The target is a pyridoxamine 5'-phosphate oxidase family protein from Crenobacter sp. SG2303.

Target sequence: MTTQELYEFIDRHDHAVLASVTPLHTPEAALVGIAVTPELELVFDTSKNSRKYPNIRQNDQVALVIGWVNETTVQYEGEVWEPSAEMVGRYKDVYFAKFPNGRKRESWPDIAYLVVTPKWIRYSDFNHDPAQIVELRLGK

Starting nanobody, numbered sequentially along the chain: EVQLQASGGGLVQAGGSLRLSCAASRSLSEIFYTGWYRQAPGKQRELVASIFSTGRTNYPDSVKGRFAISRDNAENTVYLQMNSLKPEDTAVYYCNTIDLDLQQFWGQGTQVTVSS

Predicted structure:
Amino acid sequence: MTTQELYEFIDRHDHAVLASVTPLHTPEAALVGIAVTPELELVFDTSKNSRKYPNIRQNDQVALVIGWVNETTVQYEGEVWEPSAEMVGRYKDVYFAKFPNGRKRESWPDIAYLVVTPKWIRYSDFNHDPAQIVELRLGK
Amino acid sequence: EVQLQASGGGLVQAGGSLRLSCAASRSLSEIFYTGWYRQAPGKQRELVASIFSTGRTNYPDSVKGRFAISRDNAENTVYLQMNSLKPEDTAVYYCNTIDLDLQQFWGQGTQVTVSS
């Protein structure tokens, strides 16, 4: 598997399940629409009124599952950050290229655009025996 | 297979600077990601700088503004410029790469010692 193939696998999934951690160290999961950069960063929008937003603001560690059909999946661990006004345009371009209708939400007062920097990624294909596993460590 | 040679460590006074080098055996165009890590005795290895093939860089808060990663494609070398060094920066420093086939390789470490 190449970097381009991993990028393409992530890119063809519109959604992921995102796990975040409360101040009491308990997990919470939510569905997010995702776009991916060539560096395998993830971009998603969320409401500042969502449960995930305060979780991420006090604990930037997240885990995601991307893909769960056809015996293939990506597990993704990373750090979430909110881009500055100077940086957000690049990430918005990536997000809106995938979700053009998402531009309707850009002007909403409670909208946020968040980026996940990957620290660990595992691709698993269970159509093989043993399963085909590819694992990356970025920042660990 | 990518072979990595890390060099440039040494003894330096607090507030001083060092530049570490990570020379790769292949063209940097075949490298997706390079990371500089450090490990002090009894501590876990931690990332201190990374650079992607696109030029995107990342730093943890502990070194942000003091450390700068760069690359020289003609020399197949990735550099870590370390400024305003503190005794807490004392560690063995390692470079690591991920190639375009998602293979990960580690260099041998280079010792950095910062005296007060």
């Amino acid at each position: 598997m190449t970097t381009q193939e991993l990028y393409e696998f992530i890119d063809r999934h519109d959604h992921a399940v995102l796990a975040s951690v409360t101040p009491l160290h308990t997990p919470e999961a939510a569905l997010v629409g995702i776009a991916v950069t060539p560096e395998l960063e993830l971009v998603f929008d969320t409401s500042k009124n969502s449960r995930k937003y305060p979780n991420i603001r006090q604990n930037d560690q997240v885990a995601l599952v991307i893909g769960w059909v056809n015996e293939t999946t990506v597990q993704y661990e990373g750090e979430v950050w909110e881009p500055s006004a100077e940086m957000v345009g690049r990430y918005k371009d990536v997000y809106f290229a995938k979700f053009p209708n998402g531009r309707k939400r850009e002007s909403w007062p409670d909208i946020a655009y968040l980026v996940v920097t990957p620290k660990w990624i595992r691709y698993s294909d269970f159509n093989h025996d043993p399963a085909q596993i590819v694992e990356l460590r970025l920042g660990k | 297979e990518v072979q990595l040679q890390a060099s440039g460590g040494g003894l330096v006074q607090a507030g001083g600077s060092l530049r570490l080098s990570c020379a790769a055996s292949r063209s940097l165009s075949e490298i997706f990601y390079t990371g500089w890590y450090r490990q002090a005795p009894g501590k876990q290895r931690e990332l201190v700088a990374s650079i992607f093939s696109t030029g995107r860089t990342n730093y943890p808060d502990s070194v942000k503004g003091r450390f700068a990663i760069s690359r020289d494609n003609a020399e197949n070398t990735v550099y870590l410029q370390m400024n305003s060094l503190k005794p807490e920066d004392t560690a063995v420093y390692y470079c690591n790469t991920i190639d375009l086939d998602l293979q990960q390789f580690w260099g041998q470490g280079t010792q950095v010692t910062v005296s007060s």

The structures here are computed, and every verdict on binding comes from those predictions rather than from measurement.

## Positions 99 and 101

What happens with D to L at position 99 and D to H at position 101, both in the binder's CDR3? D99 only grazes target T3, and D101 brushes target M1 and T2.

The pair is predicted to be severely damaging, leaving no reliable binding pose. Such faint original contacts don't explain the loss, and neither substitution can be blamed alone.

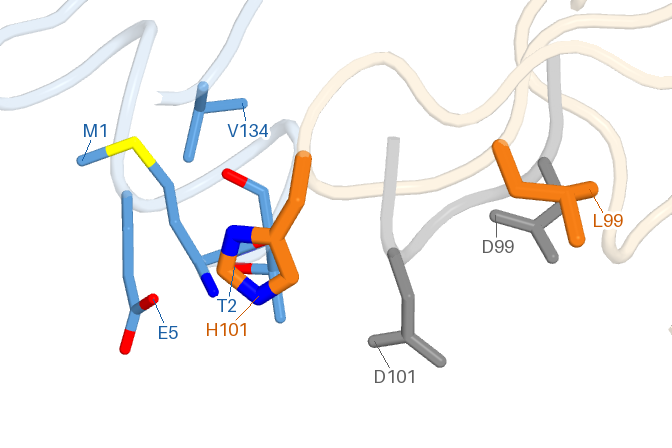
D to L at 99 and D to H at 101 are overlaid on the starting pose, with old side chains gray, new ones orange, and target M1, T2, E5 and V134 blue. These views use one predicted model apiece and draw its polar contacts as dashes; only those that persist from model to model count as bonds in the text.

## Lysine at 102

How does L to K at position 102 fare? This CDR3 leucine nestles among target M1, T2, T3, L6, V134 and L136.

It is predicted to be highly damaging, and the mutant's placement is uncertain. A charged tip probably sits poorly in this largely hydrophobic patch.

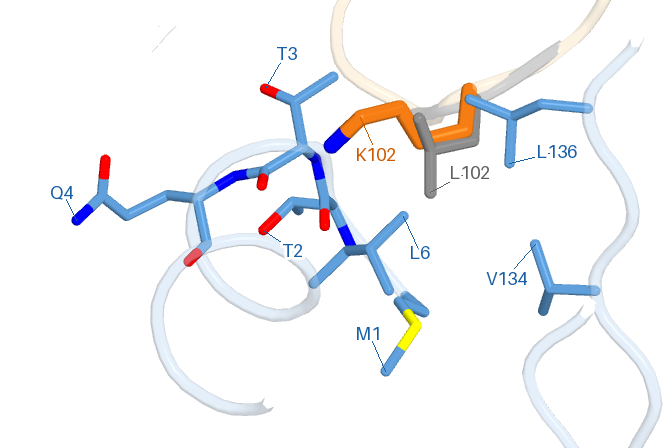
L to K at 102 is overlaid on the starting pose near target M1, L6, V134 and L136.

## Glutamate at 32

What about F to E at position 32, in CDR1? The phenylalanine rests against target T3, E39 and L40.

The prediction is strongly damaging, with no dependable pose. Glutamate likely costs the ring's packing while bringing a negative charge close to target E39.

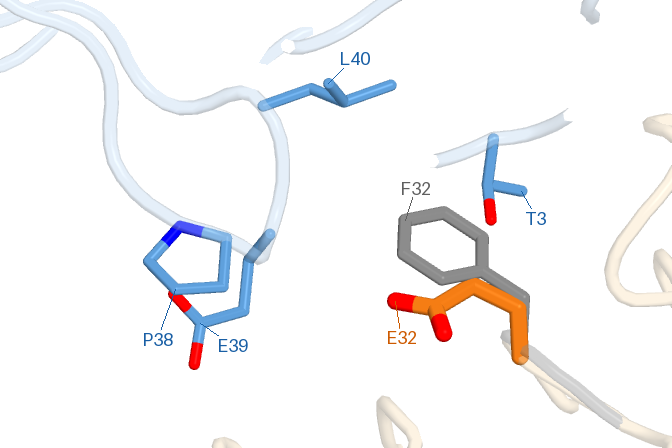
F to E at 32 is placed on the starting pose beside target T3, P38, E39 and L40.

## Positions 98 and 102

What comes of pairing I to L at position 98 with L to S at position 102? In CDR3, I98 leans on target L138, while L102 covers the patch around target L6, V134 and L136.

Together they are predicted to be very damaging, and no convincing complex emerges. Losing hydrophobic bulk at 102 is a plausible cause, though this mutant cannot separate the two substitutions.

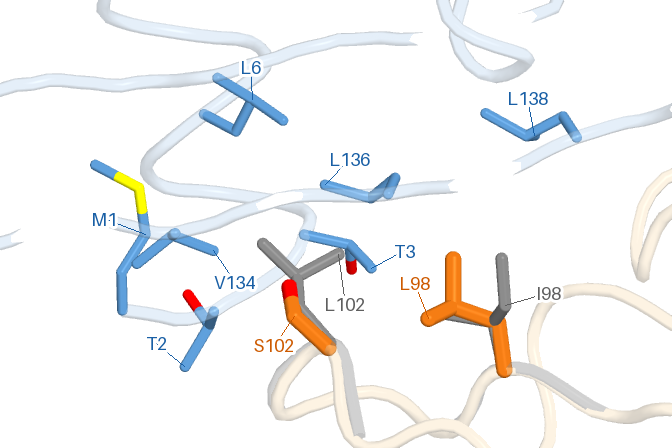
I to L at 98 and L to S at 102 are overlaid on the starting pose near target L6, V134, L136 and L138.

## Serine at 102

What does L to S at position 102 do alone, replacing the leucine that touches both ends of the target chain?

It too is predicted to be severely damaging, with no trustworthy pose. Serine is probably too small and polar for the patch. It suffices to explain the previous result, so the effect of leucine at 98 stays unknown.

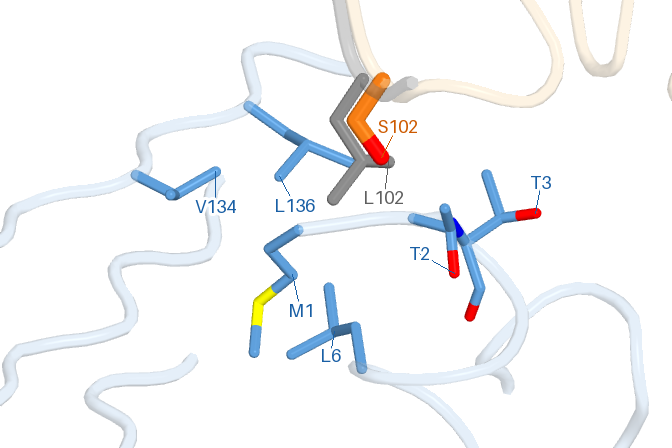
L to S at 102 is set on the starting pose among target T3, L6, V134 and L136.

## Positions 32 and 98

How does the binder respond to F to T at position 32 plus I to Y at position 98? Its F32 meets target T3, E39 and L40, and its I98 meets target L138.

This combination is predicted to be highly damaging and cannot be placed reliably. Threonine may cover too little surface, tyrosine may crowd its neighbors, or both.

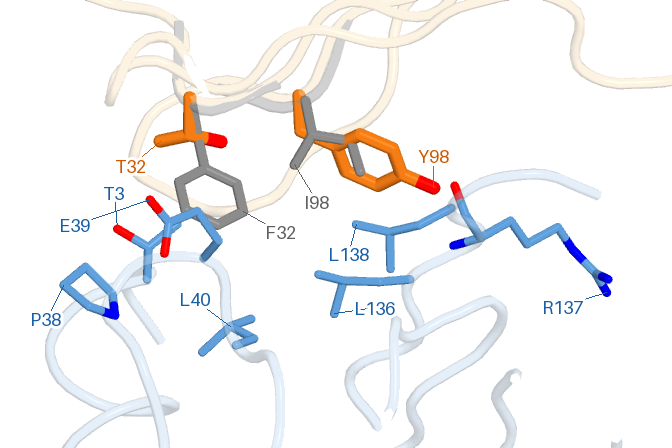
F to T at 32 and I to Y at 98 are overlaid on the starting pose near target T3, E39, L40 and L138.

## Positions 33 and 99

What follows from Y to F at position 33 and D to Y at position 99? Y33, in CDR1, lies against target L138, while D99 skims target T3.

The pair is predicted to be tolerated, with essentially no change, so the starting nanobody remains the working design. Both new residues keep the old contacts. The ring at 33 seems to matter more here than its hydroxyl.

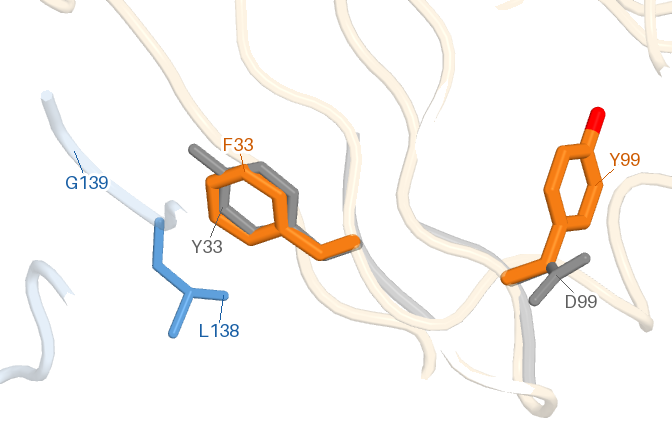
Y to F at 33 and D to Y at 99 appear with target L138 and G139.

## Positions 32 and 101

What is the effect of F to L at position 32 with D to E at position 101? Binder F32 presses on target T3, E39 and L40, and D101 lightly meets target M1 and T2.

Although conservative, the substitutions are predicted to be strongly damaging, and the pose is unresolved. Position 32 may need a flat aromatic ring, but the longer acid at 101 could also contribute.

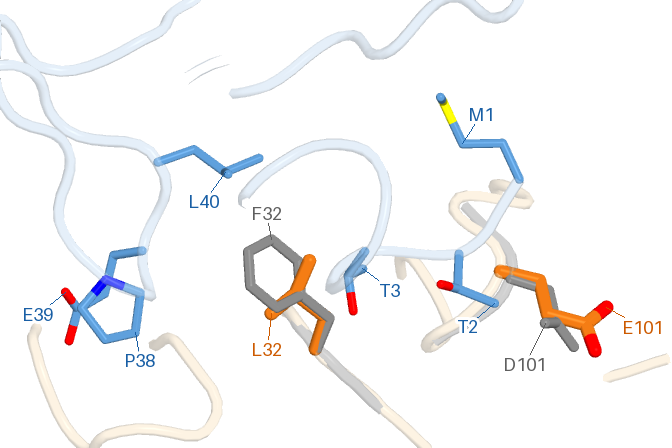
F to L at 32 and D to E at 101 are placed on the starting pose beside target M1, T2, T3, E39 and L40.

## Glycine at 102

Where does L to G at position 102 lead? The leucine bridges the target's first residues and its strand at V134 and L136.

A severely damaging result is predicted, without a credible pose. Glycine offers no side chain for packing and may also loosen CDR3.

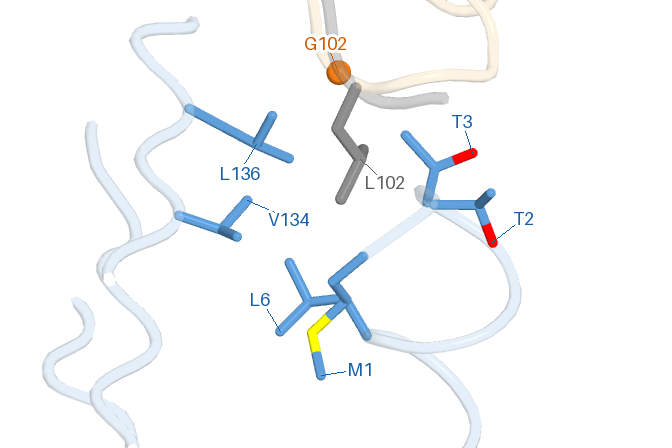
L to G at 102 appears with target M1, T2, T3, L6, V134 and L136.

## Positions 52 and 101

How do F to K at position 52 and D to G at position 101 play out? F52, in CDR2, contacts target E39 and L138, while D101 just reaches target M1 and T2.

The mutant is predicted to be very damaging, with no clear placement. Lysine could in principle pair with target E39, but lost ring packing or a floppier CDR3 may outweigh that.

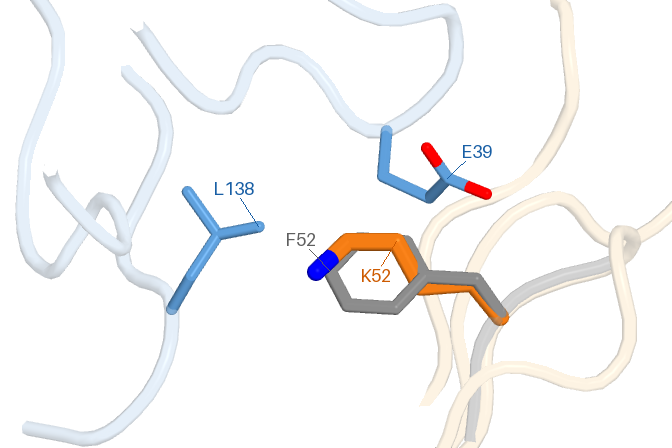
F to K at 52 is overlaid on the starting pose beside target E39 and L138.

## Leucine at 56

What does R to L at position 56 bring? This CDR2 arginine packs against target E39 and W81, forms a salt bridge with E41, hydrogen bonds to Y91 and sits near the positive R90.

The substitution is predicted to be advantageous and enters the working design. Of those contacts, leucine keeps only E39, and binder Y37 also loses its contact with target K140. Relief from repulsion by R90 may be worth more than the lost interactions.

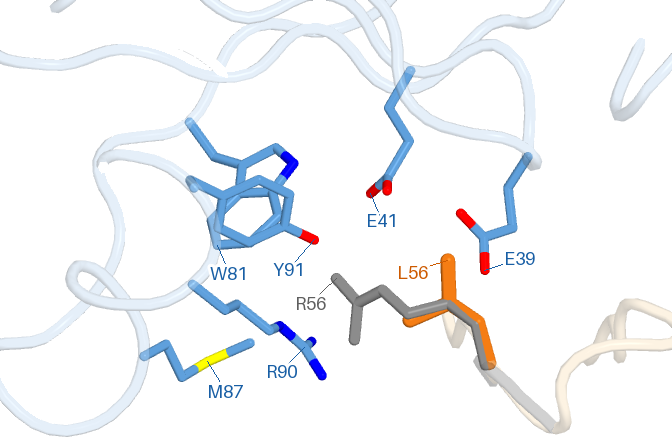
R to L at 56 appears with target E39, E41, W81, R90 and Y91.

## Threonine at 99

With L56 in place, what about D to T at position 99? The aspartate makes only glancing contact with target T3.

This is predicted to be advantageous, and the working design takes it on. Threonine touches T3 just as lightly, so contacts don't explain the gain.

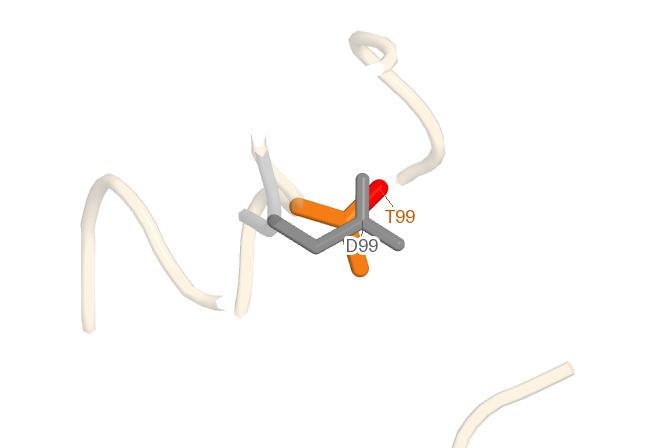
D to T at 99 is shown with no target residue close enough to draw.

## Aspartate at 102

How does the updated working design handle L to D at position 102? The leucine still lies among target M1, T2, T3, L6, V134 and L136.

Aspartate is predicted to be highly damaging, and no reliable pose remains. Burying a short, charged side chain against nonpolar residues is probably costly.

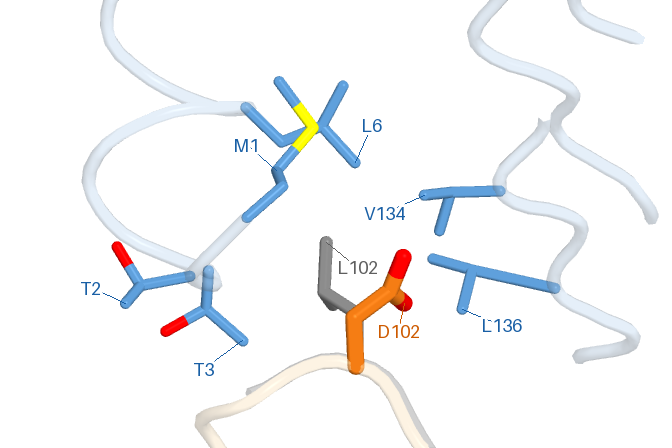
L to D at 102 is overlaid on the working design's pose near target M1, L6, V134 and L136.

## Tyrosine at 102

And L to Y at position 102, where leucine meets the patch around target L6, V134 and L136?

The prediction is again severely damaging, with the binder's placement uncertain. Tyrosine's rigid ring may be too bulky for the site, or its hydroxyl too polar.

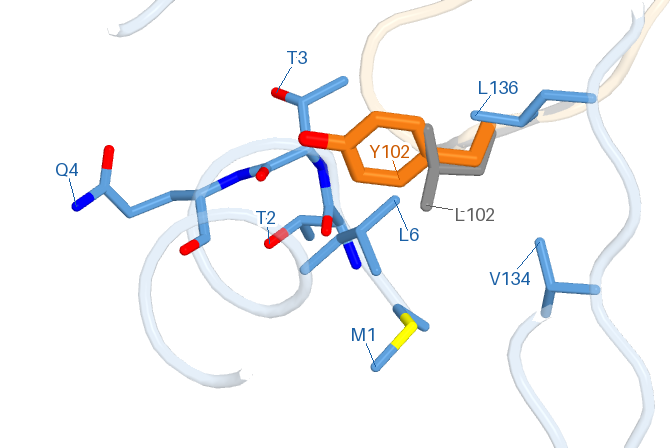
L to Y at 102 is set on the working design's pose beside target T3, Q4, L6, V134 and L136.

## Positions 101 and 102

What results from D to S at position 101 with L to I at position 102? D101 grazes target M1 and T2, and L102 packs against those two plus T3, L6, V134 and L136.

The pair is predicted to be advantageous, and both join the working design. Serine stays peripheral, while isoleucine keeps all of leucine's partners, probably because it is similarly sized and hydrophobic. The gain could come from its different branching, from removing the charge at 101, or from both.

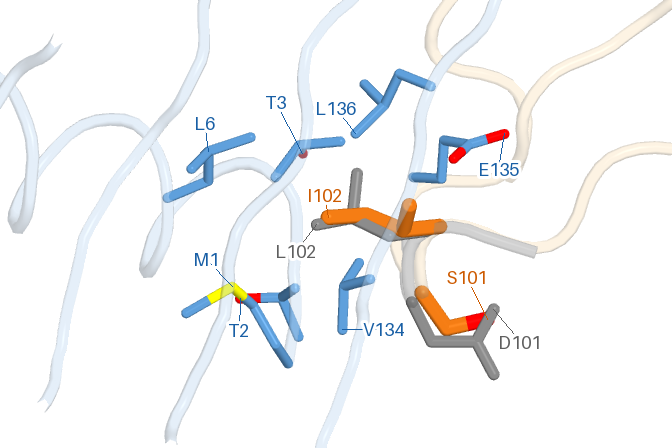
D to S at 101 and L to I at 102 appear with target M1, T2, T3, L6, V134 and L136.

## What this target wants

The best design carries L56, T99, S101 and I102. It is predicted to be far better than the start, with a confidently modelled interface.

Final sequence: EVQLQASGGGLVQAGGSLRLSCAASRSLSEIFYTGWYRQAPGKQRELVASIFSTGLTNYPDSVKGRFAISRDNAENTVYLQMNSLKPEDTAVYYCNTITLSIQQFWGQGTQVTVSS

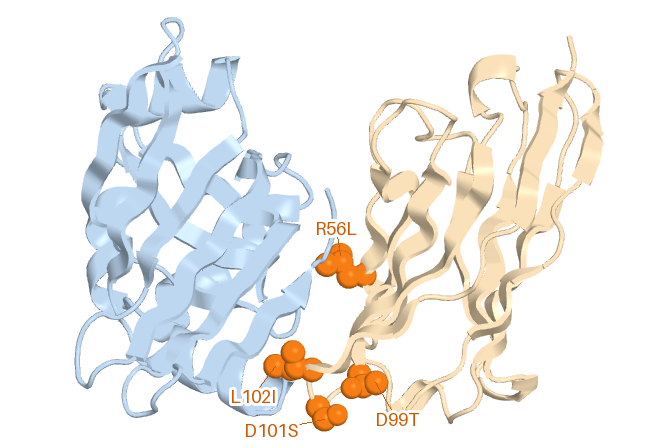
The final complex shows the target in pale blue and the binder in pale orange, with side chains that differ from the start as orange spheres.

Most clearly, the predictions favor a medium-sized, branched hydrophobic residue at binder position 102, against the target's N-terminus, L6, V134 and L136. Leucine and isoleucine suit it, while charged residues, serine, glycine and tyrosine are strongly disfavored.

They also favor keeping binder F32 against target T3, E39 and L40. Around target L138, the binder retains rings at 33 and 52 and isoleucine at 98, though none of these is changed in isolation. Modelled hydrogen bonds run from binder Y33, Y37 and Q104 to the target backbone at L138, G139 and R137, respectively. Binder T54 bonds to target E39, and the backbone of binder L100 to that of target T3.

At the edges, the predictions prefer leucine to arginine at 56, near target R90, even at the cost of a salt bridge. They favor threonine over aspartate at 99, and serine at 101 at least alongside I102. The best predicted binder thus sheds peripheral charges while keeping its hydrophobic and aromatic contacts.